The target was a nonstructural protein from Microviridae sp.

Target sequence: MKMKMFSVFDIKAEAFMVPWFMPAQGQAVRAFSDLVEDRNSMVGKHPGDYKLVYIGEFDDSNGEFFPGGLISLGFGTDYVPKAEVMALHKGTA

Starting nanobody, numbered sequentially along the chain: QVQLQESGGGSVQAGGSLRLSCVASGSISNIDTIDWYRQAPGKQRELVAGIIYDGFTYYGDFVKGRFTISRDNAKNTVYLQMDSLKPEDTAVYYCAAEVREGRWDFKTYWGHGTQVTVSS

In silico complex, binder last:
Amino acid sequence: MKMKMFSVFDIKAEAFMVPWFMPAQGQAVRAFSDLVEDRNSMVGKHPGDYKLVYIGEFDDSNGEFFPGGLISLGFGTDYVPKAEVMALHKGTA
Amino acid sequence: QVQLQESGGGSVQAGGSLRLSCVASGSISNIDTIDWYRQAPGKQRELVAGIIYDGFTYYGDFVKGRFTISRDNAKNTVYLQMDSLKPEDTAVYYCAAEVREGRWDFKTYWGHGTQVTVSS
Repeated sequence: MKMKMFSVFDIKAEAFMVPWFMPAQGQAVRAFSDLVEDRNSMVGKHPGDYKLVYIGEFDDSNGEFFPGGLISLGFGTDYVPKAEVMALHKGTA
Repeated sequence: QVQLQESGGGSVQAGGSLRLSCVASGSISNIDTIDWYRQAPGKQRELVAGIIYDGFTYYGDFVKGRFTISRDNAKNTVYLQMDSLKPEDTAVYYCAAEVREGRWDFKTYWGHGTQVTVSS
């Protein structure tokens, strides 16, 4: 079974956070969106400073790792829920 | 077990628009995510946009509001509306689906790609 490896790049620190694995990209996207919605997390506080990155794949049947070329999955500011975006437009002068 | 068919590519002048379509068929009830990727000659593949089964959308960092991904569930089709096109957007665009095939088992299926060419 292949597992996908992801990390978060901190633009201000110019460094990647500790990576983790998910079976699918959609799961990593959802995990990152939860961080964006968590106002107590650094990502939630400063969503424009963080981006989700796909790093590669790990095959747990043989232990091989396949680098993925550091594919950006977007900045935290692009992860705002549609309903919250509509509320922001109405609440902003 | 999932087949993807892209359409809508072609040639356009800078500043123009195109809409790409990705039609999914086969065992489509277990599709978790449909994405658009692009790859230009000599460059690495990069994410353009993705849409998760619940409607959540996300975009690659170069998109900057110029592209919009959407879905029509009645037609099993995902669209990529591309506006304000630049010559740098010239690439082959691929549709990809991540499909749940077991409790912890996901597979990625790829379309054949469609060429987008933006002239200056």

All structures and effects on binding described here were computed, and none was measured.

## Trial 1: Position 108

Thr108→Phe, in CDR3, was predicted to be harmful relative to the starting nanobody, which served as the first template. Threonine had only grazed target Lys4, and phenylalanine found no lasting partner. So small a loss of contact explained little, although a large nonpolar ring may have been a poor neighbor for a charged lysine.

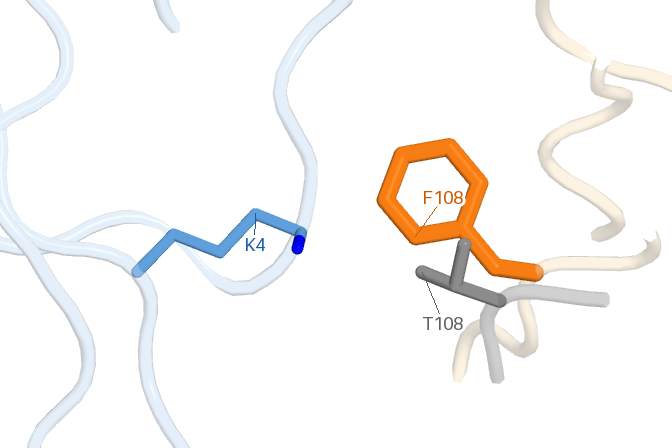
Thr108→Phe beside target Lys4, with the old side chain in gray, the new one in orange and the target residue in blue. Dashes in these pictures mark polar contacts in a single prediction; some don't hold up in repeat predictions, and the text doesn't count them.

## Trial 2: Position 58

The calculation strongly disfavored Tyr58→Ile in CDR2. The template's tyrosine had formed a hydrogen bond to target Gln25 while resting against target Val29 and Tyr79. Isoleucine is hydrophobic but has neither the reach nor the hydroxyl of tyrosine. The variant could not be placed reliably on the target, so its contacts were unknown.

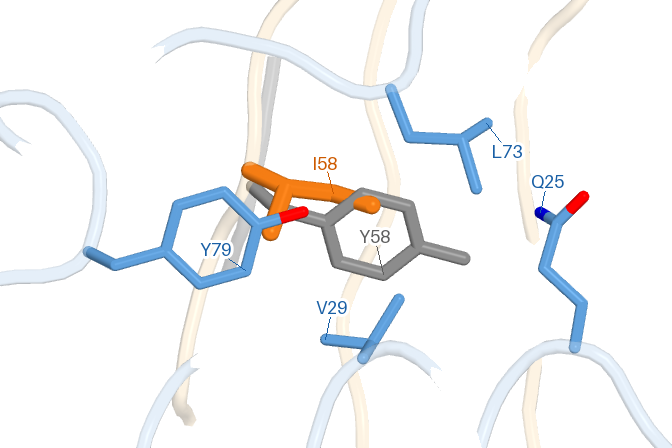
Tyr58→Ile, overlaid on the template's pose, with target Gln25, Val29, Leu73 and Tyr79.

## Trial 3: Position 58

Tyr58→Gln was predicted to be very harmful. Again, no trustworthy complex emerged. Glutamine can form hydrogen bonds but lacks the broad ring that had met target Val29 and Tyr79. Taken with the isoleucine result, this suggested that the site needed tyrosine's combination of a nonpolar face and a well-placed polar tip.

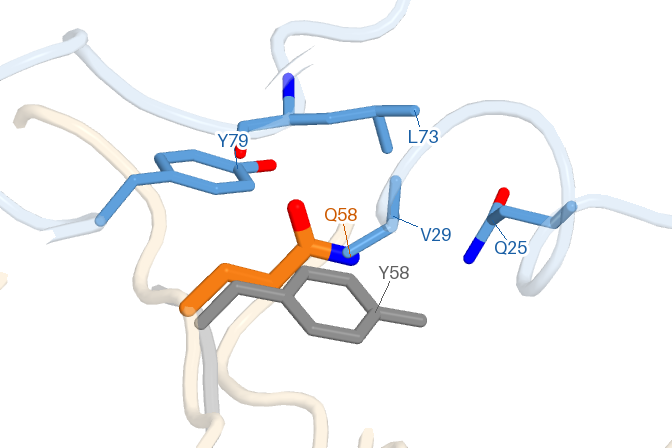
Tyr58→Gln, superimposed on the template's pose, with target Gln25, Val29, Leu73 and Tyr79.

## Trial 4: Position 108

Thr108→Asp was favored by the calculation, and the variant became the template. Where threonine had merely brushed target Lys4, aspartate formed a salt bridge with it, and binder Glu98 gained a bridge to the same lysine. This charge pairing apparently outweighed both the nearby negative charge of target Glu57 and the loss of a hydrogen bond between binder Asp35 and target Gln25.

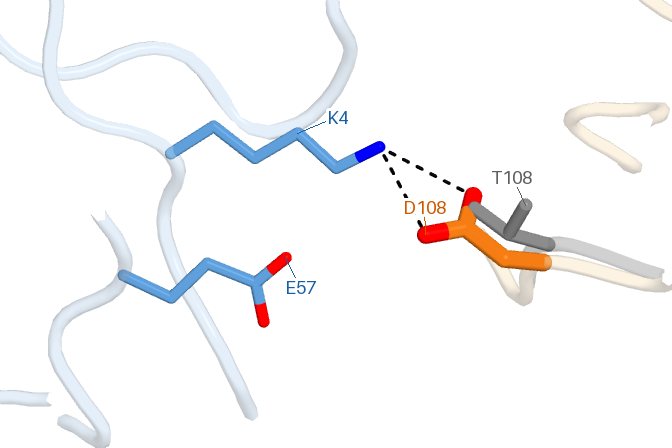
Thr108→Asp with target Lys4 and Glu57.

## Trial 5: Positions 58 and 104

The double substitution Tyr58→Arg/Trp104→Glu was strongly disfavored by the calculation. Arginine still lay against target Val29 and Tyr79 but lacked the hydrogen bond to Gln25. In CDR3, Glu104 only skimmed target Met1 and Pro23, as tryptophan had. Binder Asp35 recovered its bond to target Gln25, but binder Ile52 and Phe56 lost contact with target Arg30 and Ser33, respectively. Earlier results made position 58 the likelier cause, though the two effects were not separated.

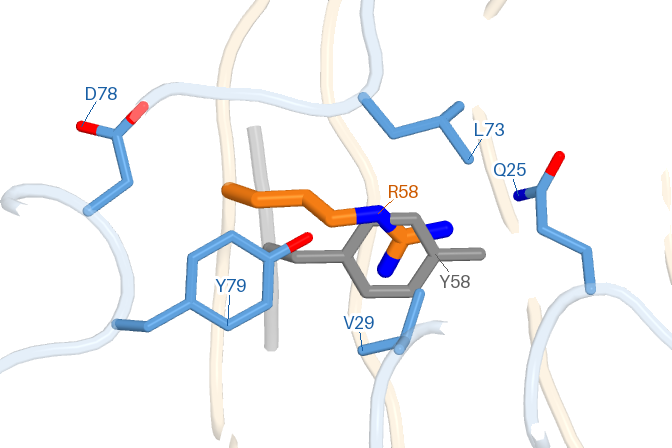
Tyr58→Arg with target Gln25, Val29, Leu73, Asp78 and Tyr79.

## Trial 6: Positions 56 and 104

Phe56→Ile/Trp104→Gly was predicted to be helpful, and both substitutions entered the template. In CDR2, Phe56 had touched target Val29, Ser33 and Tyr79, whereas the smaller isoleucine settled against Arg30 and Ser33 on the target helix. Gly104, like tryptophan, had only marginal contact with target Met1 and Pro23.

Elsewhere, binder Asp35 regained its hydrogen bond to target Gln25, binder Tyr58 reached target Leu73, and binder Ile52 lost contact with target Gly26. Removing bulk may have let the nanobody seat better, but neither substitution could be credited alone.

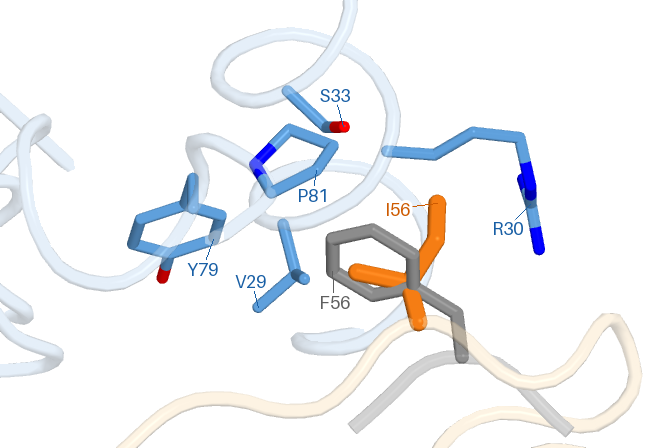
Phe56→Ile with target Val29, Arg30, Ser33, Tyr79 and Pro81.

## Trial 7: Positions 52 and 98

Ile52→Glu/Glu98→Asp was predicted to do substantial harm. In CDR2, Glu52 kept isoleucine's contacts with target Val29 and Arg30, added Gly26 and formed a salt bridge to Arg30. However, binder Asp54 lost its own bridge to that arginine, so one ion pair simply replaced another.

In CDR3, Glu98 had paired with target Lys4, lain against Ala24 and Gln25, and hydrogen-bonded to the backbone of Gln25 and Gly26. Aspartate, one methylene shorter, retained only faint contacts, suggesting that the same charge was insufficient without the reach. Binder Ile56 also gained contact with target Val29, while binder Tyr37 lost contact with target Ile71.

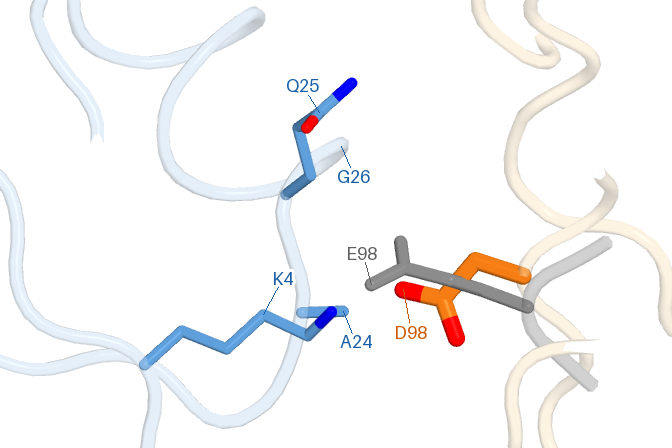
Glu98→Asp with target Lys4, Ala24, Gln25 and Gly26.

## Trial 8: Position 59

The calculation disfavored Tyr59→Val in CDR2. The main chain of Tyr59 had been hydrogen-bonded to that of target Gly74. Valine touched target Asp78, but the backbone bond disappeared. A side chain can influence a bond in which it takes no part, and the β-branched valine may have shifted the local backbone.

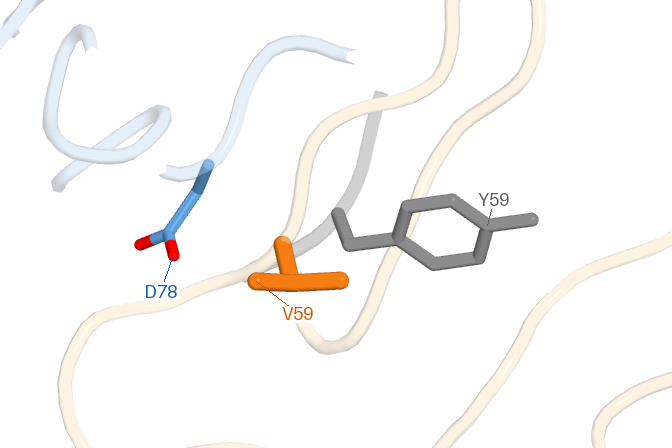
Tyr59→Val beside target Asp78.

## Trial 9: Positions 53 and 58

Tyr53→Phe/Tyr58→Ile was predicted to be harmful. In this template, Tyr53 of CDR2 had no persistent contact with the target, and neither did phenylalanine. Ile58 preserved the nonpolar contacts with target Val29, Leu73 and Tyr79 but could not hydrogen-bond to Gln25, which plausibly explained the decline. The penalty was milder than in trial 2, perhaps because the intervening substitutions helped hold the modelled complex together.

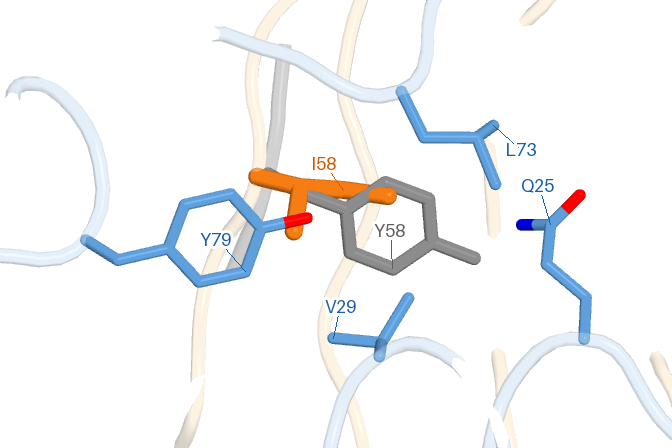
Tyr58→Ile with target Gln25, Val29, Leu73 and Tyr79.

## Trial 10: Positions 58 and 59

Tyr58→Ala/Tyr59→Phe was heavily disfavored by the calculation. Alanine lost the hydrogen bond to target Gln25 and scarcely reached Val29, Leu73 or Tyr79. Phe59 maintained the backbone bond to target Gly74. The damage therefore probably arose at position 58, where a methyl group could not fill the space left by a ring.

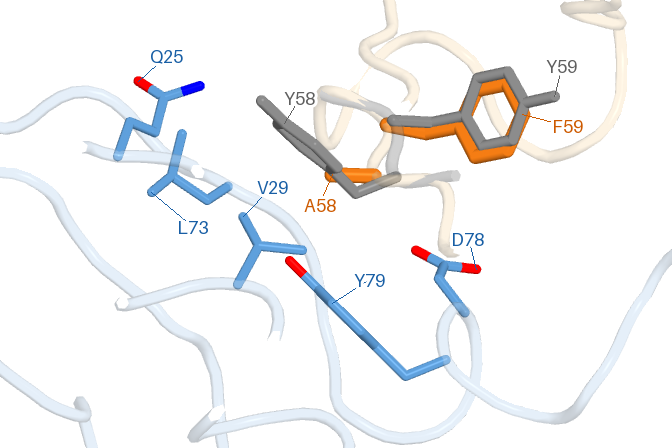
Tyr58→Ala/Tyr59→Phe with target Gln25, Val29, Leu73, Asp78 and Tyr79.

## Trial 11: Position 104

Gly104→Leu was predicted to be harmless but no help, and the template kept glycine. Both residues made only glancing contact with target Met1 and Pro23. Added hydrophobic surface seemed to bring nothing at this edge of the interface, where it found little to bury itself against.

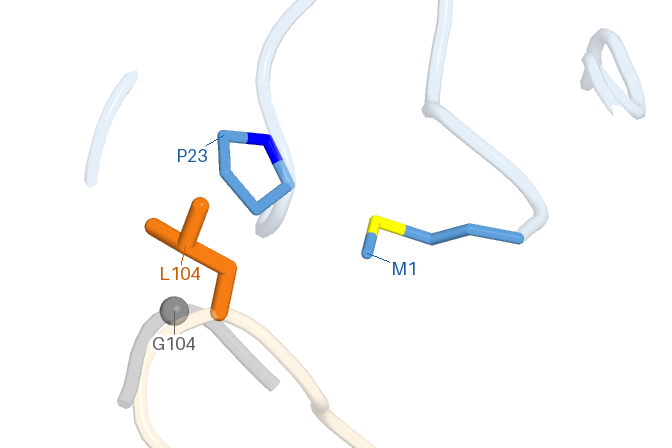
Gly104→Leu with target Met1 and Pro23.

## Trial 12: Positions 57 and 58

For Thr57→Ile/Tyr58→Asp, the calculation predicted severe harm. Binder Thr57, in CDR2, had only brushed target Asp78 and Tyr79, whereas Tyr58 had been closely engaged. The variant gave no dependable binding geometry, so new contacts could not be assessed. A short, charged aspartate was probably ill suited to the largely nonpolar patch of target Val29, Leu73 and Tyr79, although Ile57 may have contributed.

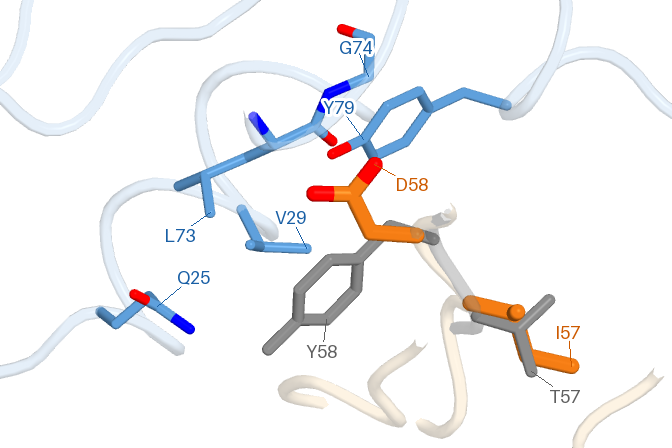
Thr57→Ile/Tyr58→Asp, overlaid on the template's pose, with target Gln25, Val29, Leu73, Gly74 and Tyr79.

## Trial 13: Positions 33 and 53

The calculation neither favored nor disfavored Thr33→Asn/Tyr53→Trp, and the template was retained. In CDR1, Thr33 had grazed target Gly26, and asparagine grazed both Gln25 and Gly26. Trp53 just reached target Arg30, where tyrosine had made no lasting contact. Binder Tyr58 lost contact with target Leu73 at no evident net cost. Both substituted positions appeared to be peripheral.

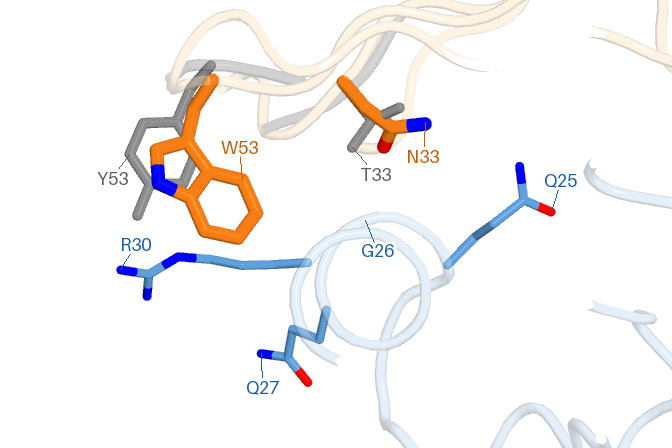
Thr33→Asn/Tyr53→Trp with target Gln25, Gly26, Gln27 and Arg30.

## Trial 14: Positions 59 and 104

Tyr59→Ile/Gly104→Ile was disfavored by the calculation. Ile59 lost the backbone hydrogen bond to target Gly74 and only lightly touched Leu73, Gly74 and Asp78, and binder Tyr58 lost contact with target Leu73. Ile104 made firmer contact with target Met1 than glycine had, and binder Lys64 gained a salt bridge to target Asp78, but these gains evidently did not compensate. As with valine, a β-branched residue at position 59 coincided with loss of the backbone bond, making it the more plausible cause.

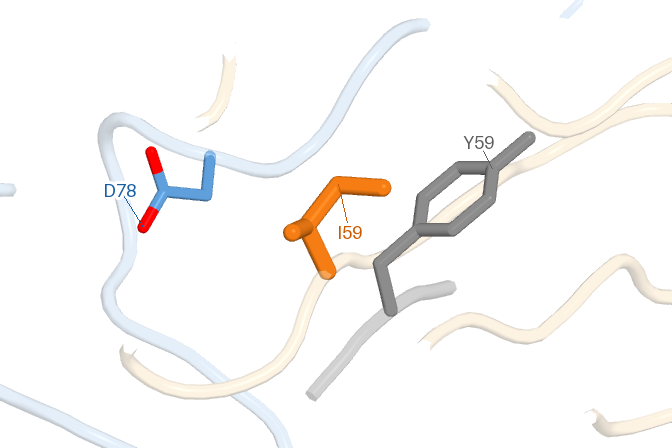
Tyr59→Ile beside target Asp78.

## Trial 15: Position 32

Asp32→Thr, in CDR1, was predicted to be neutral and was not carried forward. Aspartate had made only slight contact with target Gly26, and threonine had no steady partner. This negative charge, which formed no salt bridge to the target, appeared dispensable.

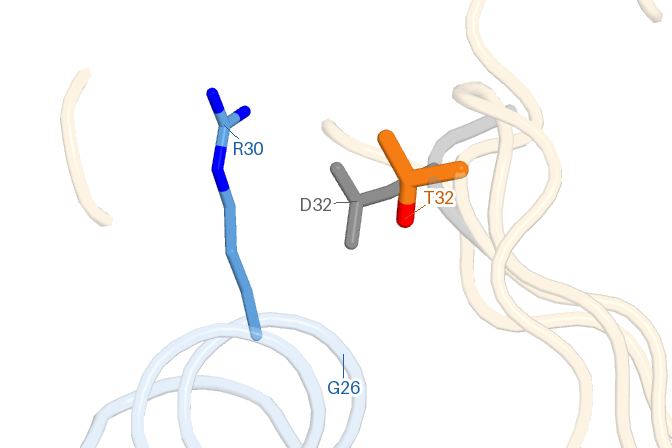
Asp32→Thr with target Gly26 and Arg30.

## Trial 16: Positions 54 and 104

The calculation strongly disfavored Asp54→Tyr/Gly104→Phe. In CDR2, tyrosine lay against target Arg30 but could not replace the salt bridge that aspartate had made. Phe104 remained as loosely associated with target Met1 and Pro23 as glycine had been. Since leucine had been tolerated at position 104, the lost charge pair was the more likely explanation.

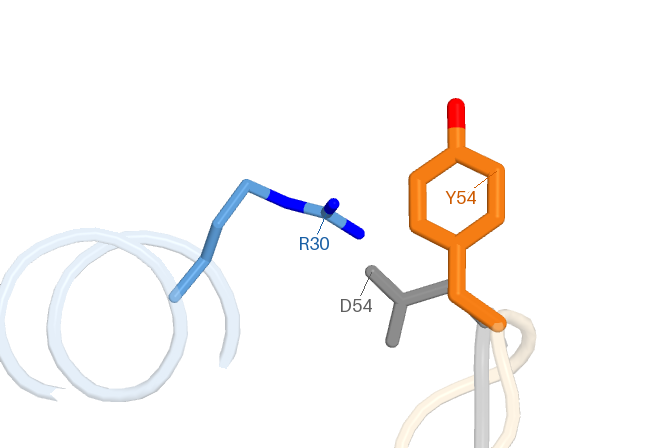
Asp54→Tyr beside target Arg30.

## Trial 17: Positions 58 and 59

Tyr58→Phe/Tyr59→Trp was predicted to be harmful. Phe58 stayed against target Val29 and Tyr79 but lost the contact with Leu73 and, lacking a hydroxyl, the hydrogen bond to Gln25. Trp59 kept the backbone bond to target Gly74 and added contact with Asp78. Binder Tyr37 and Ile52 lost their contacts with target Ile71 and Val29, respectively. The result suggested that a ring alone was insufficient at position 58, though the bulkier tryptophan may also have disturbed the fit.

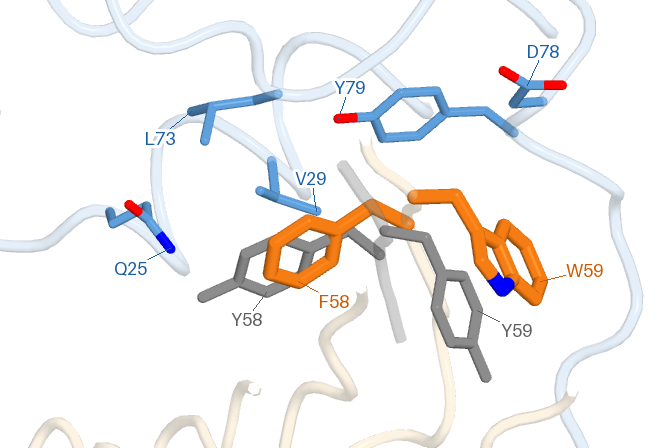
Tyr58→Phe/Tyr59→Trp with target Gln25, Val29, Leu73, Asp78 and Tyr79.

## Trial 18: Positions 54 and 108

Asp54→Ala/Asp108→Val was predicted to be highly harmful. The two aspartates had formed salt bridges to target Arg30 and Lys4, respectively, and neither nonpolar replacement could do so. The variant could not be positioned on the target with confidence. This was consistent with both charge pairs helping to anchor the nanobody, although their shares could not be distinguished.

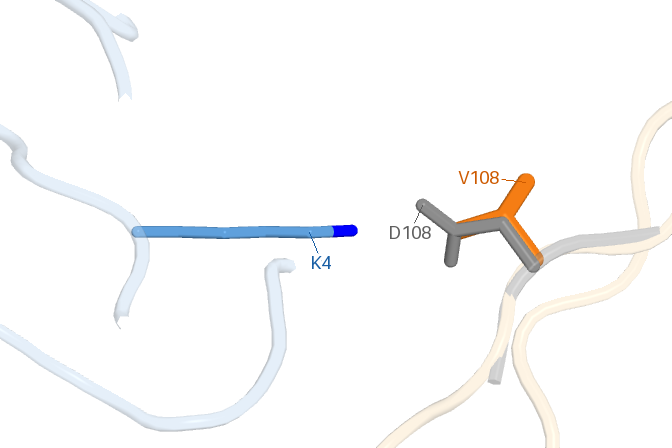
Asp108→Val, superimposed on the template's pose, beside target Lys4.

## The resulting design

The best design overall was the template established in trial 6, carrying Phe56→Ile/Trp104→Gly/Thr108→Asp. The calculation strongly favored it over the starting nanobody, though the modelled interface was only moderately confident.

Final sequence: QVQLQESGGGSVQAGGSLRLSCVASGSISNIDTIDWYRQAPGKQRELVAGIIYDGITYYGDFVKGRFTISRDNAKNTVYLQMDSLKPEDTAVYYCAAEVREGRGDFKDYWGHGTQVTVSS

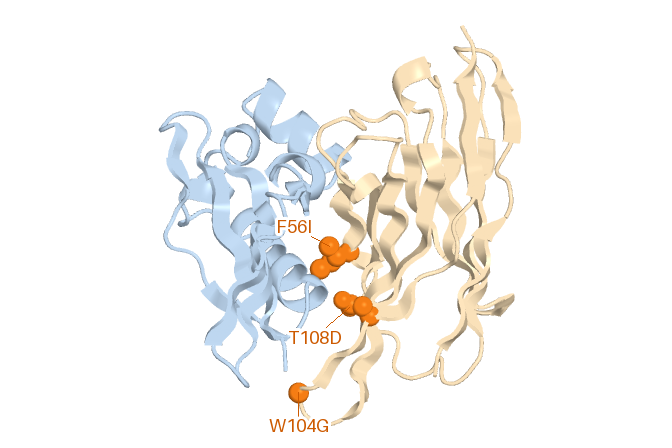
The whole final complex, with the target in pale blue, the binder in pale orange and the side chains that differ from the start as orange spheres.

The predictions favored a binder with acidic side chains facing the target's basic residues: Asp54 toward target Arg30, and Glu98 and Asp108 toward target Lys4. Glutamate's length appeared important at position 98, where it also reached the backbone of target Gln25 and Gly26. At position 58 they favored tyrosine, whose ring covered target Val29, Leu73 and Tyr79 while its hydroxyl could bond to Gln25. Every variant that replaced it was disfavored. An aromatic residue at position 59 preserved the backbone bond to target Gly74, and the best design kept tyrosine there. Isoleucines at positions 52 and 56 suited the target helix, although neither was tested in isolation.

Other modelled contacts came from binder residues that were never varied. Asp35 and Tyr37 hydrogen-bonded to target Gln25, Asp61 paired with target Lys51 and bonded to Ser72, Leu47 met target Leu73, and Phe106 rested against target Pro23 and Ala24.

The predictions argued against removing the paired acids, shortening Glu98, replacing Tyr58 or placing a β-branched residue at position 59. They also gave no support to adding an acid at position 52 that might compete with Asp54. Binder positions 32, 33, 53 and 104 tolerated some change, but extra bulk at these margins brought no predicted gain.